# An antibody Fv against a Bacteroidota HPt domain protein

The binder covers a mostly helical surface of an HPt domain-containing protein from Bacteroidota, where exposed hydrophobic side chains lie among charged and polar ones. It is an antibody Fv with a heavy chain (HC) and a light chain (LC).

Target sequence: MATAEGDALVLDRDWLEGLVSDDSSILVELTQLFEEQSVALAGMLEQGAGCGDVMALRAAAHKLKGSAASMGLRSLSGQLEGLEKLLDAGGMSQEVVAQRCEGVRRELDAAIGELRDYVELRTKNE

Starting design: VH: QVQLQESGGDLVKPGGSLRLSCAASGFISKYDIFNWVRQAPGKGLEWLSSISGALNYSNYADSVKGRFTISRDNAKNSLYLQMNSLRAEDTAVYYCARGGLLDPKPGAFEYWGQGTLVTVSS VL: QSALTQPPSASGSPGQSVTISCTGTSSDVGRLNFVSWYQQHPGKAPKLMIYEVSYRPSGVPDRFSGSKSGNTASLTVSGLQAEDEADYFCSSLAGLLKVVFGGGTKLTVL

Predicted complex (target, then binder):
């Protein structure tokens, strides 16, 4: 079944706007919390890919997927769902897994950039 | 893996106060979001309050805002609900539940305690 | 707070399918994909059956499925069994650290 992966929004701003509604001050803290968690999890993905630890990879991918979905980061969440499915199927080379983790890192960087732009827009309009 | 245990339910007179506790065990992180949900006898579920330690933020249902206060003690892995100005309609089983934002299952309460009964009656 | 509307009851015979609706607004169910469904047997805590509209937690049978169209989410129970007789509640995120529940549906297996 085709998933939201094909829809490719980096950040669903309508979702995030609805979530924080009248209290934009919490948006700064929420974004910082996501950045802290996501950078740590991305490091775990890269380390797991480098040493072939499939269980650590799956755990980090699953947690980062959930956090990205909560923030409205649709493209990142979709790529992580795809990575989880790849790991569940097995049989992929370490090089293919590493390439997918590099893609996740690039998408995470894009997601953080979009979040920072959104935070700047919201705090400037106050 | 995560287990939640409520305590402190009791019989209280209208206008009284009561403090509920929820002990959490298993793997607990600063990213966990904890909730109080109640269910009056024969009725549905009503979300009451949520707290995030990492965001230093809490929120409340309109029905309890100003009367109930959620708090958390990270050192004791405990969640509290201070209930003041109790009314007959506050009679319910009170559950603590884990879930919320940034969880692997966003917006879902996957772990629930067994509930503690609060009865508000003369 | 009860912005989500469910029918108060539903019924079906063993082996059939039953669908329970959960209707919200364009600002919760309609635009958000964070609808959950809970099963509750008498005297027990609720059990999560569906999250994010259509995903099942581990251990939930695939005869439980969820979907959404417009402002209405649906839980479908196929291959109905006696143990499916219970109360079913939907929920949706309604803001940061804020959740709303539906009023609940009593499912009877005939």
């Amino acid at each position: 079944m085709a998933t939201a992966e094909g829809d490719a929004l980096v950040l669903d701003r309508d979702w995030l706007e609805g979530l924080v509604s009248d209290d934009s001050s919490i948006l700064v803290e929420l974004t910082q919390l996501f950045e802290e968690q996501s950078v740590a999890l991305a490091g775990m993905l890269e380390q797991g890919a480098g040493c072939g630890d499939v269980m650590a990879l799956r755990a980090a991918a699953h947690k980062l997927k959930g956090s990205a979905a909560s923030m409205g980061l649709r493209s990142l969440s979709g790529q992580l769902e795809g990575l989880e499915k790849l790991l569940d199927a097995g049989g992929m080379s370490q090089e293919v897994v590493a390439q997918r983790c590099e893609g996740v890192r690039r998408e995470l960087d894009a997601a953080i950039g979009e979040l920072r732009d959104y935070v700047e827009l919201r705090t400037k309009n106050e | 893996q995560v287990q939640l245990q409520e305590s402190g339910g009791d019989l209280v007179k209208p206008g009284g106060s009561l403090r509920l506790s929820c002990a959490a065990s298993g793997f607990i992180s600063k990213y966990d979001i904890f909730n109080w949900v109640r269910q009056a006898p024969g009725k549905g579920l009503e979300w009451l309050s949520s707290i995030s330690g990492a965001l230093n933020y809490s929120n409340y249902a309109d029905s309890v805002k100003g009367r109930f206060t959620i708090s958390r003690d990270n050192a004791k892995n405990s969640l509290y609900l201070q209930m003041n100005s109790l009314r007959a309609e506050d009679t319910a089983v009170y559950y603590c539940a884990r879930g919320g934002l940034l969880d692997p299952k966003p917006g879902a309460f996957e772990y629930w305690g067994q509930g503690t009964l609060v009865t508000v009656s003369s | 707070q009860s912005a989500l509307t469910q029918p108060p009851s539903a019924s079906g015979s063993p082996g059939q399918s039953v669908t329970i609706s959960c209707t919200g607004t364009s600002s919760d169910v309609g635009r958000l994909n964070f609808v959950s469904w809970y099963q509750q047997h008498p005297g027990k805590a609720p059990k999560l059956m569906i999250y994010e509209v259509s995903y099942r937690p581990s251990g939930v049978p695939d005869r439980f499925s969820g979907s959404k169209s417009g402002n209405t989410a649906s839980l479908t129970v196929s291959g109905l069994q006696a143990e499916d007789e219970a109360d079913y509640f939907c929920s949706s995120l309604a803001g940061l650290l804020k959740v709303v529940f539906g009023g609940g549906t009593k499912l009877t297996v005939l």

All structures and outcomes here come from comparing computed models, and none is measured. Numbering runs sequentially along each chain rather than following an antibody scheme. Binder residues are labelled HC or LC, and unlabelled residues belong to the target.

## 1. HC L102P

HC Leu102, in CDR-H3, packs against Leu33, Ser67 and Met71. Compared with the starting design, L102P is predicted to be far worse and is dropped. The mutant has no reliable docked position. Proline probably cannot fill the leucine's space, and it may also distort the loop.

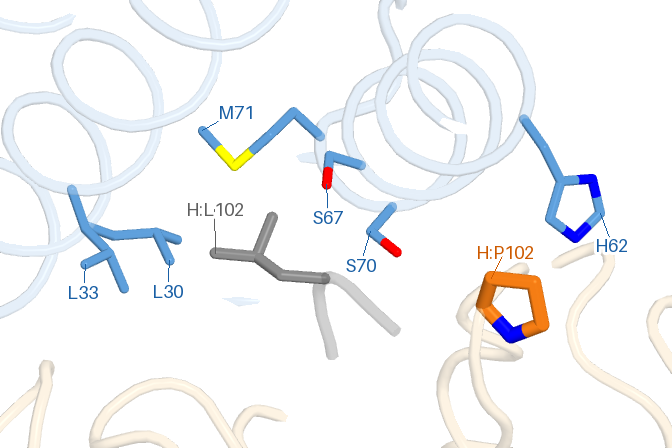
HC L102P laid onto the earlier pose near Leu33, Ser67 and Met71, with the old side chain gray, the new one orange and target residues blue. Each close-up shows one of several predicted models, with close polar atoms joined by dashes; only those that persist from model to model count as bonds in the text.

## 2. HC L102G

This substitution removes the same leucine side chain from between Leu33, Ser67 and Met71. Carrying L102G, the binder is expected to attach far less firmly, so leucine stays. Again the model cannot place the binder with confidence. Flexible glycine fares like rigid proline, which points to lost hydrophobic packing as the shared cause.

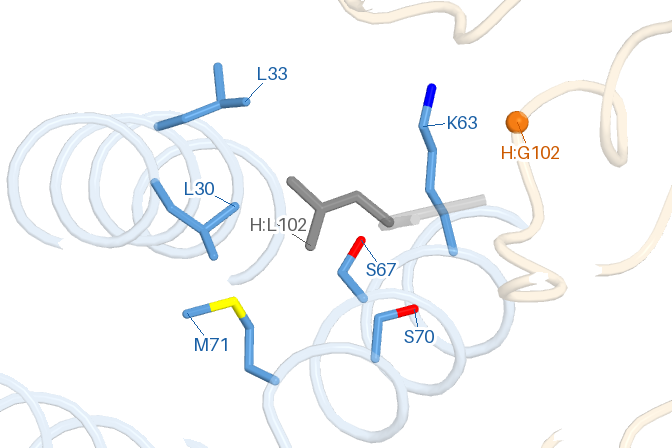
HC L102G laid onto the earlier pose near Leu33, Ser67 and Met71.

## 3. HC Y31Q

HC Tyr31, in CDR-H1, rests against Leu33 and Gln37. With Y31Q, predicted binding ends up about the same, and the starting design is retained. Glutamine still packs against Leu33 but not Gln37, so the aromatic ring seems dispensable.

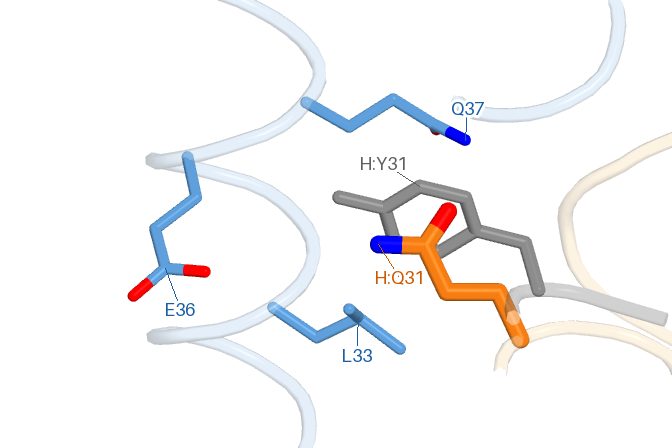
HC Y31Q beside Leu33, Glu36 and Gln37.

## 4. LC G30R

LC Gly30, in CDR-L1, has no consistent contact with the target. Against the starting design, G30R is predicted to be far better and becomes the best design so far. The arginine forms a salt bridge with Asp12 and packs against Asp12 and Trp15. Its length and charge appear to extend the interface enough to outweigh the like charge of nearby Arg74 and some lost packing elsewhere.

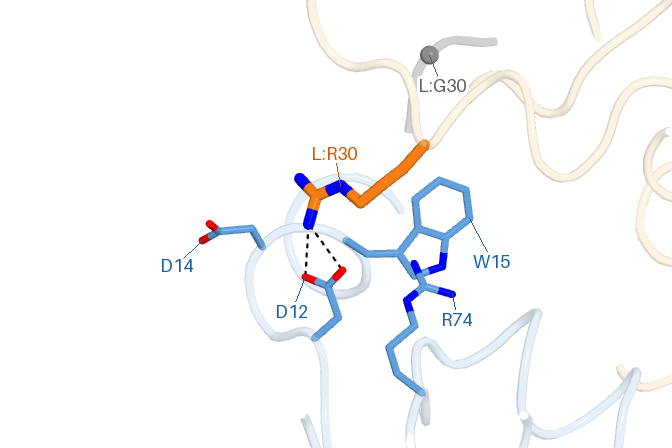
LC G30R near Asp12, Trp15 and Arg74, with the old binder laid onto the new pose.

## 5. LC Y55L

LC Tyr55, in CDR-L2, packs against His62 and hydrogen bonds to Lys65. With Y55L, the binder is expected to hold far less firmly, and the substitution is discarded. Leucine only grazes His62 and cannot make the hydrogen bond. It probably lacks the reach and flat face needed to cover this patch.

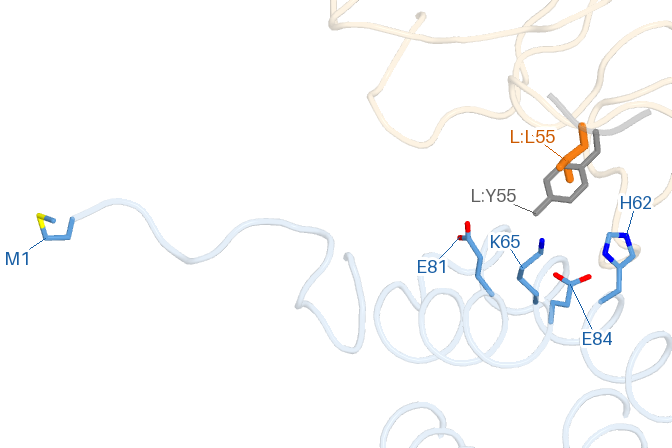
LC Y55L near His62, Lys65 and Glu84.

## 6. HC Y57D

HC Tyr57, in CDR-H2, lies against Asp23 and Ile26. As for Y57D, the binder ends up binding worse in the model, so tyrosine is kept. The aspartate gives up that packing and sits close to Glu29. Losing the ring likely matters, and repulsion between the acids may contribute.

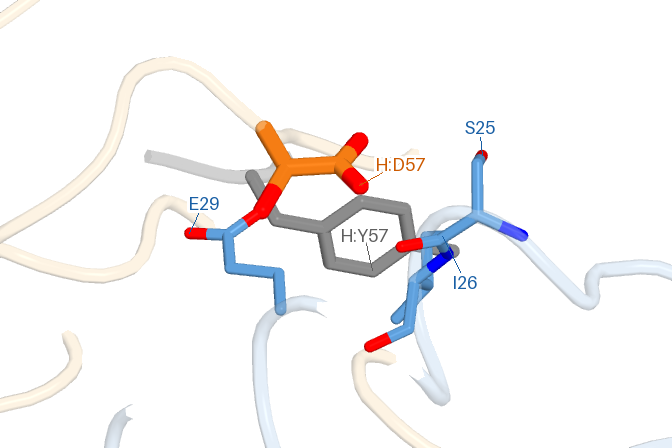
HC Y57D near Ile26 and Glu29, with the old binder laid onto the new pose.

## 7. LC E52V

LC Glu52, in CDR-L2, forms a salt bridge with Lys65. Relative to the best design so far, E52V is computed to be far worse and is set aside. Valine makes no lasting contact, the binder shifts, and LC Arg30 loses its salt bridge to Asp12. The glutamate's charge pair may help position the whole light chain.

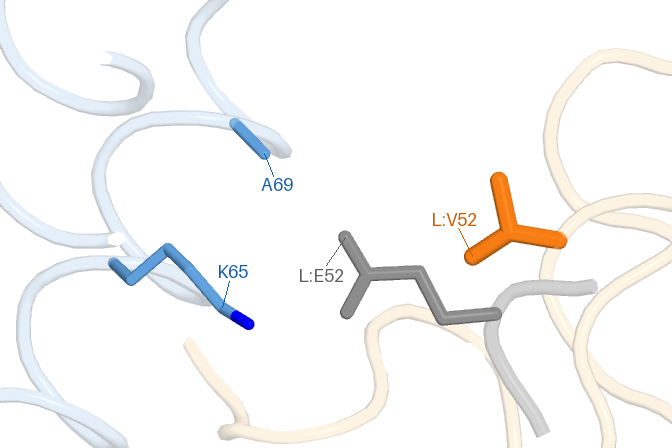
LC E52V near Lys65 and Ala69.

## 8. HC Y57G

Glycine replaces the CDR-H2 tyrosine that covers Asp23 and Ile26. Carrying Y57G, the binder is predicted to attach far less firmly, and the mutant goes no further. Glycine only brushes Ile26 and Glu29. It adds no charge yet costs more than aspartate, suggesting that missing packing is the main problem here, perhaps compounded by a looser loop.

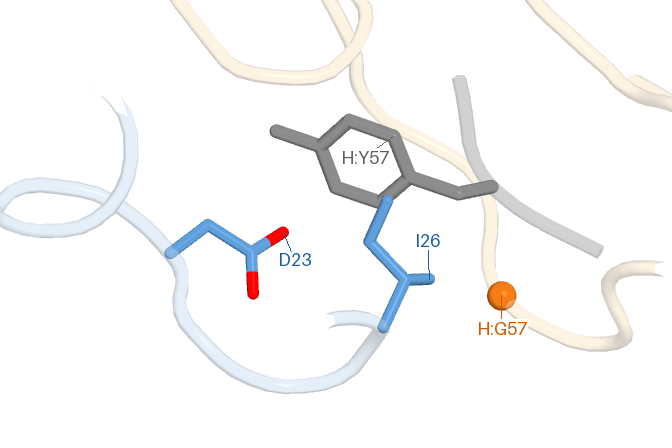
HC Y57G beside Asp23 and Ile26.

## 9. HC I33A

HC Ile33, in CDR-H1, makes no persistent contact with the target. With I33A, predicted binding ends up better, and this mutant, which also carries LC G30R, becomes the best design so far. Alanine has no steady contact either. HC Pro106 regains packing against Gly66, while HC Leu102 loses a backbone hydrogen bond to Gln37. These contacts do not explain the gain, though a smaller side chain might let CDR-H3 settle differently.

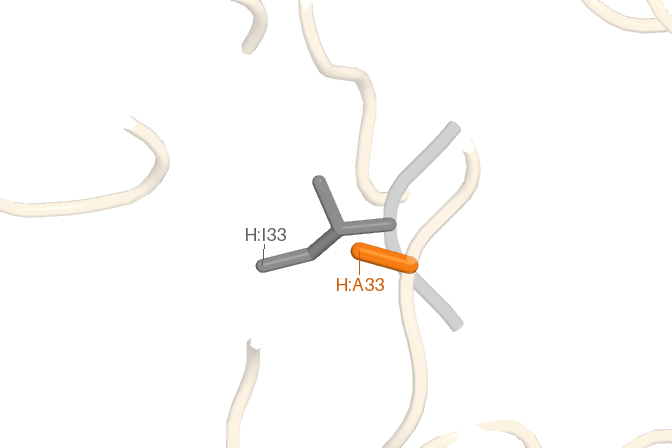
HC I33A, with no target residue close enough to be drawn.

## 10. HC P106F

HC Pro106, in CDR-H3, packs against Gly66 and Ser70. P106F is predicted to be roughly equivalent to the best design so far and is not adopted. Phenylalanine keeps Ser70 and trades Gly66 for Leu19, while LC Tyr55 loses its contacts with Lys65. The site seems to have room for a larger residue, with gains and losses balancing.

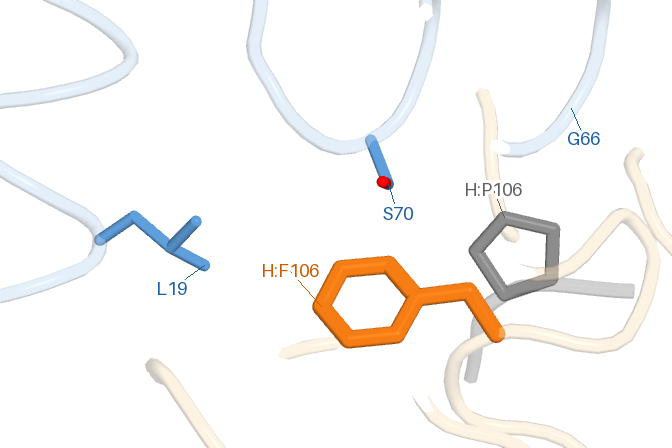
HC P106F among Leu19, Gly66 and Ser70.

## 11. LC F34V

LC Phe34, in CDR-L1, packs against Trp15, Ala69 and Ser70. With F34V, the binder is expected to grip far less firmly, so phenylalanine remains. Valine hardly reaches Trp15, and the salt bridge from LC Arg30 to Asp12 disappears. Hydrophobic character alone seems insufficient without the bulk to span this patch.

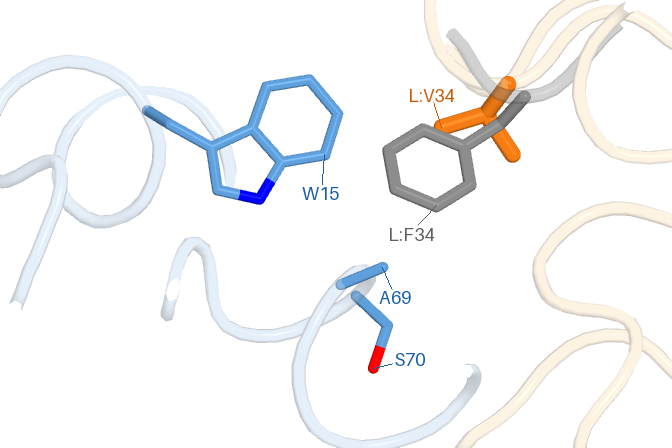
LC F34V near Trp15, Ala69 and Ser70.

## 12. LC Y55W

LC Tyr55 now packs against both His62 and Lys65 and hydrogen bonds to the latter. As for Y55W, the binder is modelled to bind about as well as before, and tyrosine stays. Tryptophan loses the hydrogen bond but keeps both packing partners and adds Glu84. Taken with Y55L, this suggests that a broad aromatic face matters more than the hydroxyl.

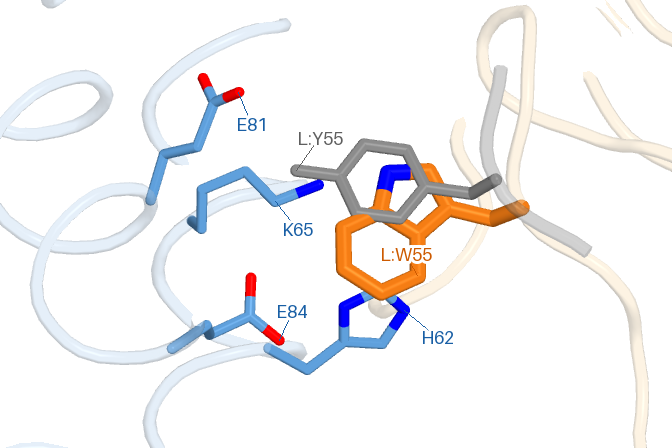
LC Y55W near His62, Lys65 and Glu84.

## 13. HC L102N

HC Leu102 now packs against Leu33, Phe34 and Met71, with a backbone hydrogen bond to Ser67. Against the best design so far, L102N is predicted to be far worse and is dropped. Asparagine keeps the Leu33 packing and makes a backbone hydrogen bond to Gln37, but loses Phe34 and Met71. It is close to leucine in size, so this pocket probably needs nonpolar character as well as volume.

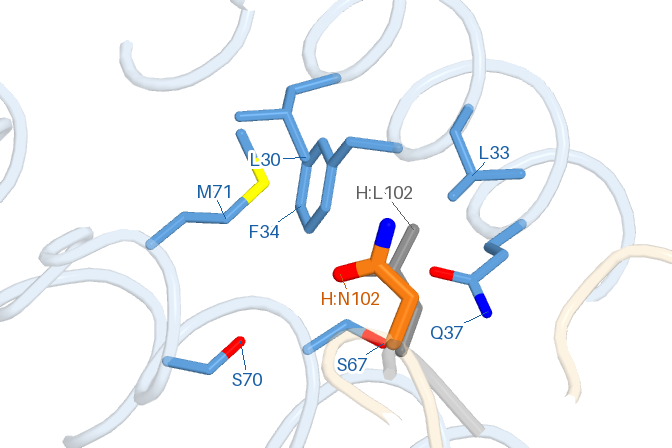
HC L102N near Leu33, Phe34, Gln37 and Met71.

## 14. LC L96Y

LC Leu96, in CDR-L3, packs against Leu19, Ile26 and Leu30 and forms a backbone-to-backbone hydrogen bond with Leu19. Carrying L96Y, the binder is expected to attach less firmly, so leucine is retained. Tyrosine keeps all these contacts, but HC Leu55, HC Tyr57 and HC Asn59 lose theirs with Leu30, Asp23 and Asp22, respectively. The larger ring may crowd CDR-H2 away from the target.

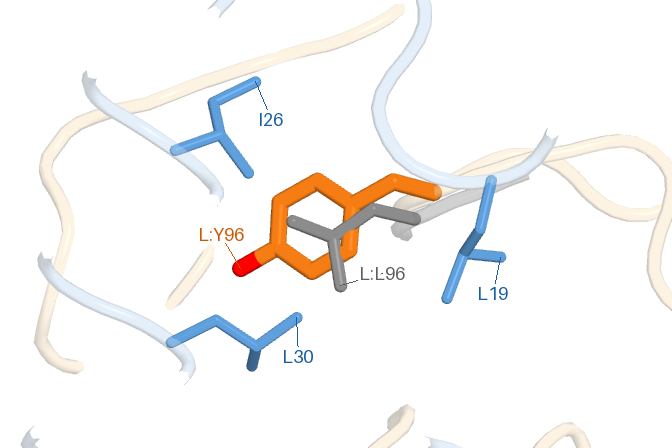
LC L96Y against Leu19, Ile26 and Leu30.

## 15. LC Y51R

LC Tyr51, a framework residue, packs against His62 and hydrogen bonds to it. With Y51R, predicted binding ends up far worse, and the substitution is discarded. Arginine keeps a hydrogen bond but not the packing, and the salt bridge from LC Glu52 to Lys65 is lost. The ring probably supports this cluster, which an added positive charge may also upset.

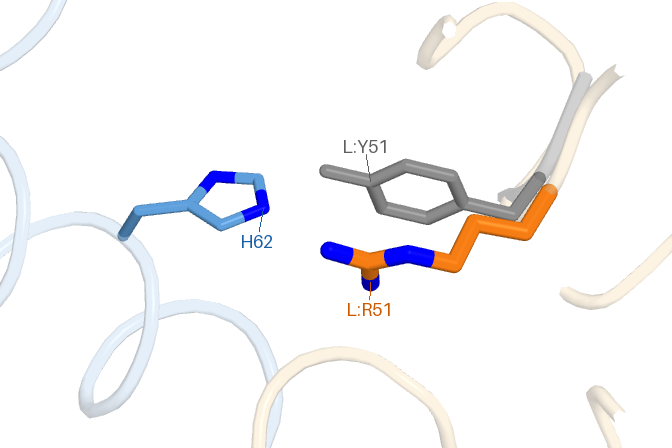
LC Y51R beside His62.

## 16. HC K30R

HC Lys30, in CDR-H1, forms a salt bridge with Glu36. K30R is computed to be about level with the best design so far and is not carried forward. Arginine preserves the salt bridge, and HC Tyr31 gains contacts with Glu36 without clear benefit. Either positive side chain appears to serve.

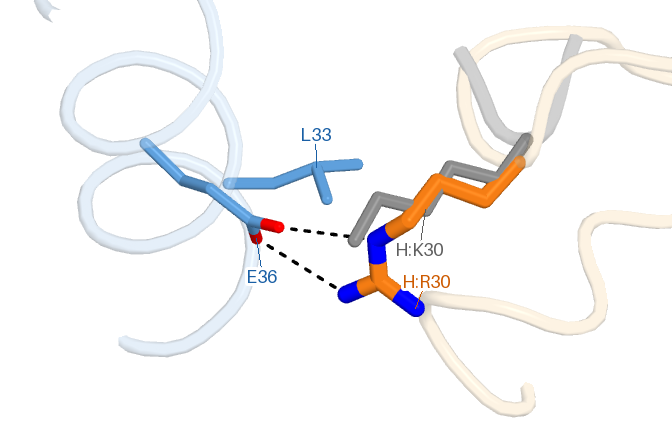
HC K30R near Leu33 and Glu36.

## The resulting design

The best design overall carries LC G30R/HC I33A. It is predicted to bind far better than the starting design, with a confidently modelled interface.

Final design: VH: QVQLQESGGDLVKPGGSLRLSCAASGFISKYDAFNWVRQAPGKGLEWLSSISGALNYSNYADSVKGRFTISRDNAKNSLYLQMNSLRAEDTAVYYCARGGLLDPKPGAFEYWGQGTLVTVSS VL: QSALTQPPSASGSPGQSVTISCTGTSSDVRRLNFVSWYQQHPGKAPKLMIYEVSYRPSGVPDRFSGSKSGNTASLTVSGLQAEDEADYFCSSLAGLLKVVFGGGTKLTVL

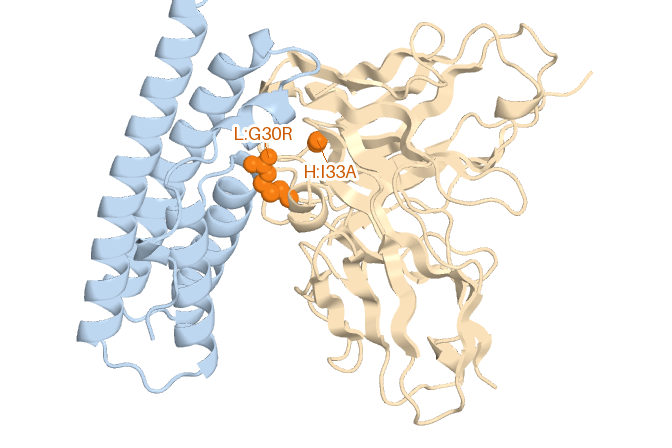
The whole final complex, with the target pale blue, the binder pale orange and side chains that differ from the start as orange spheres.

## What this target wants from a binder

The predictions favor a hydrophobic center, with leucine at HC 102 against Leu33, Phe34 and Met71, and leucine rather than tyrosine at LC 96 against Leu19, Ile26 and Leu30. Around it they favor aromatic rings: LC Phe34 on Trp15, HC Tyr57 on Ile26, LC Tyr51 on His62, and tyrosine or tryptophan at LC 55 over His62 and Lys65.

They also favor complementary charges, with LC Arg30 facing Asp12, LC Glu52 facing Lys65, and lysine or arginine at HC 30 facing Glu36. Alanine is preferred to isoleucine at HC 33, apparently for indirect reasons, while HC 31 and HC 106 tolerate the substitutions tried.

The models argue against proline, glycine or asparagine at HC 102, shrinking the rings at LC 34, LC 55 or HC 57, placing arginine at LC 51, and removing the acid that pairs with Lys65.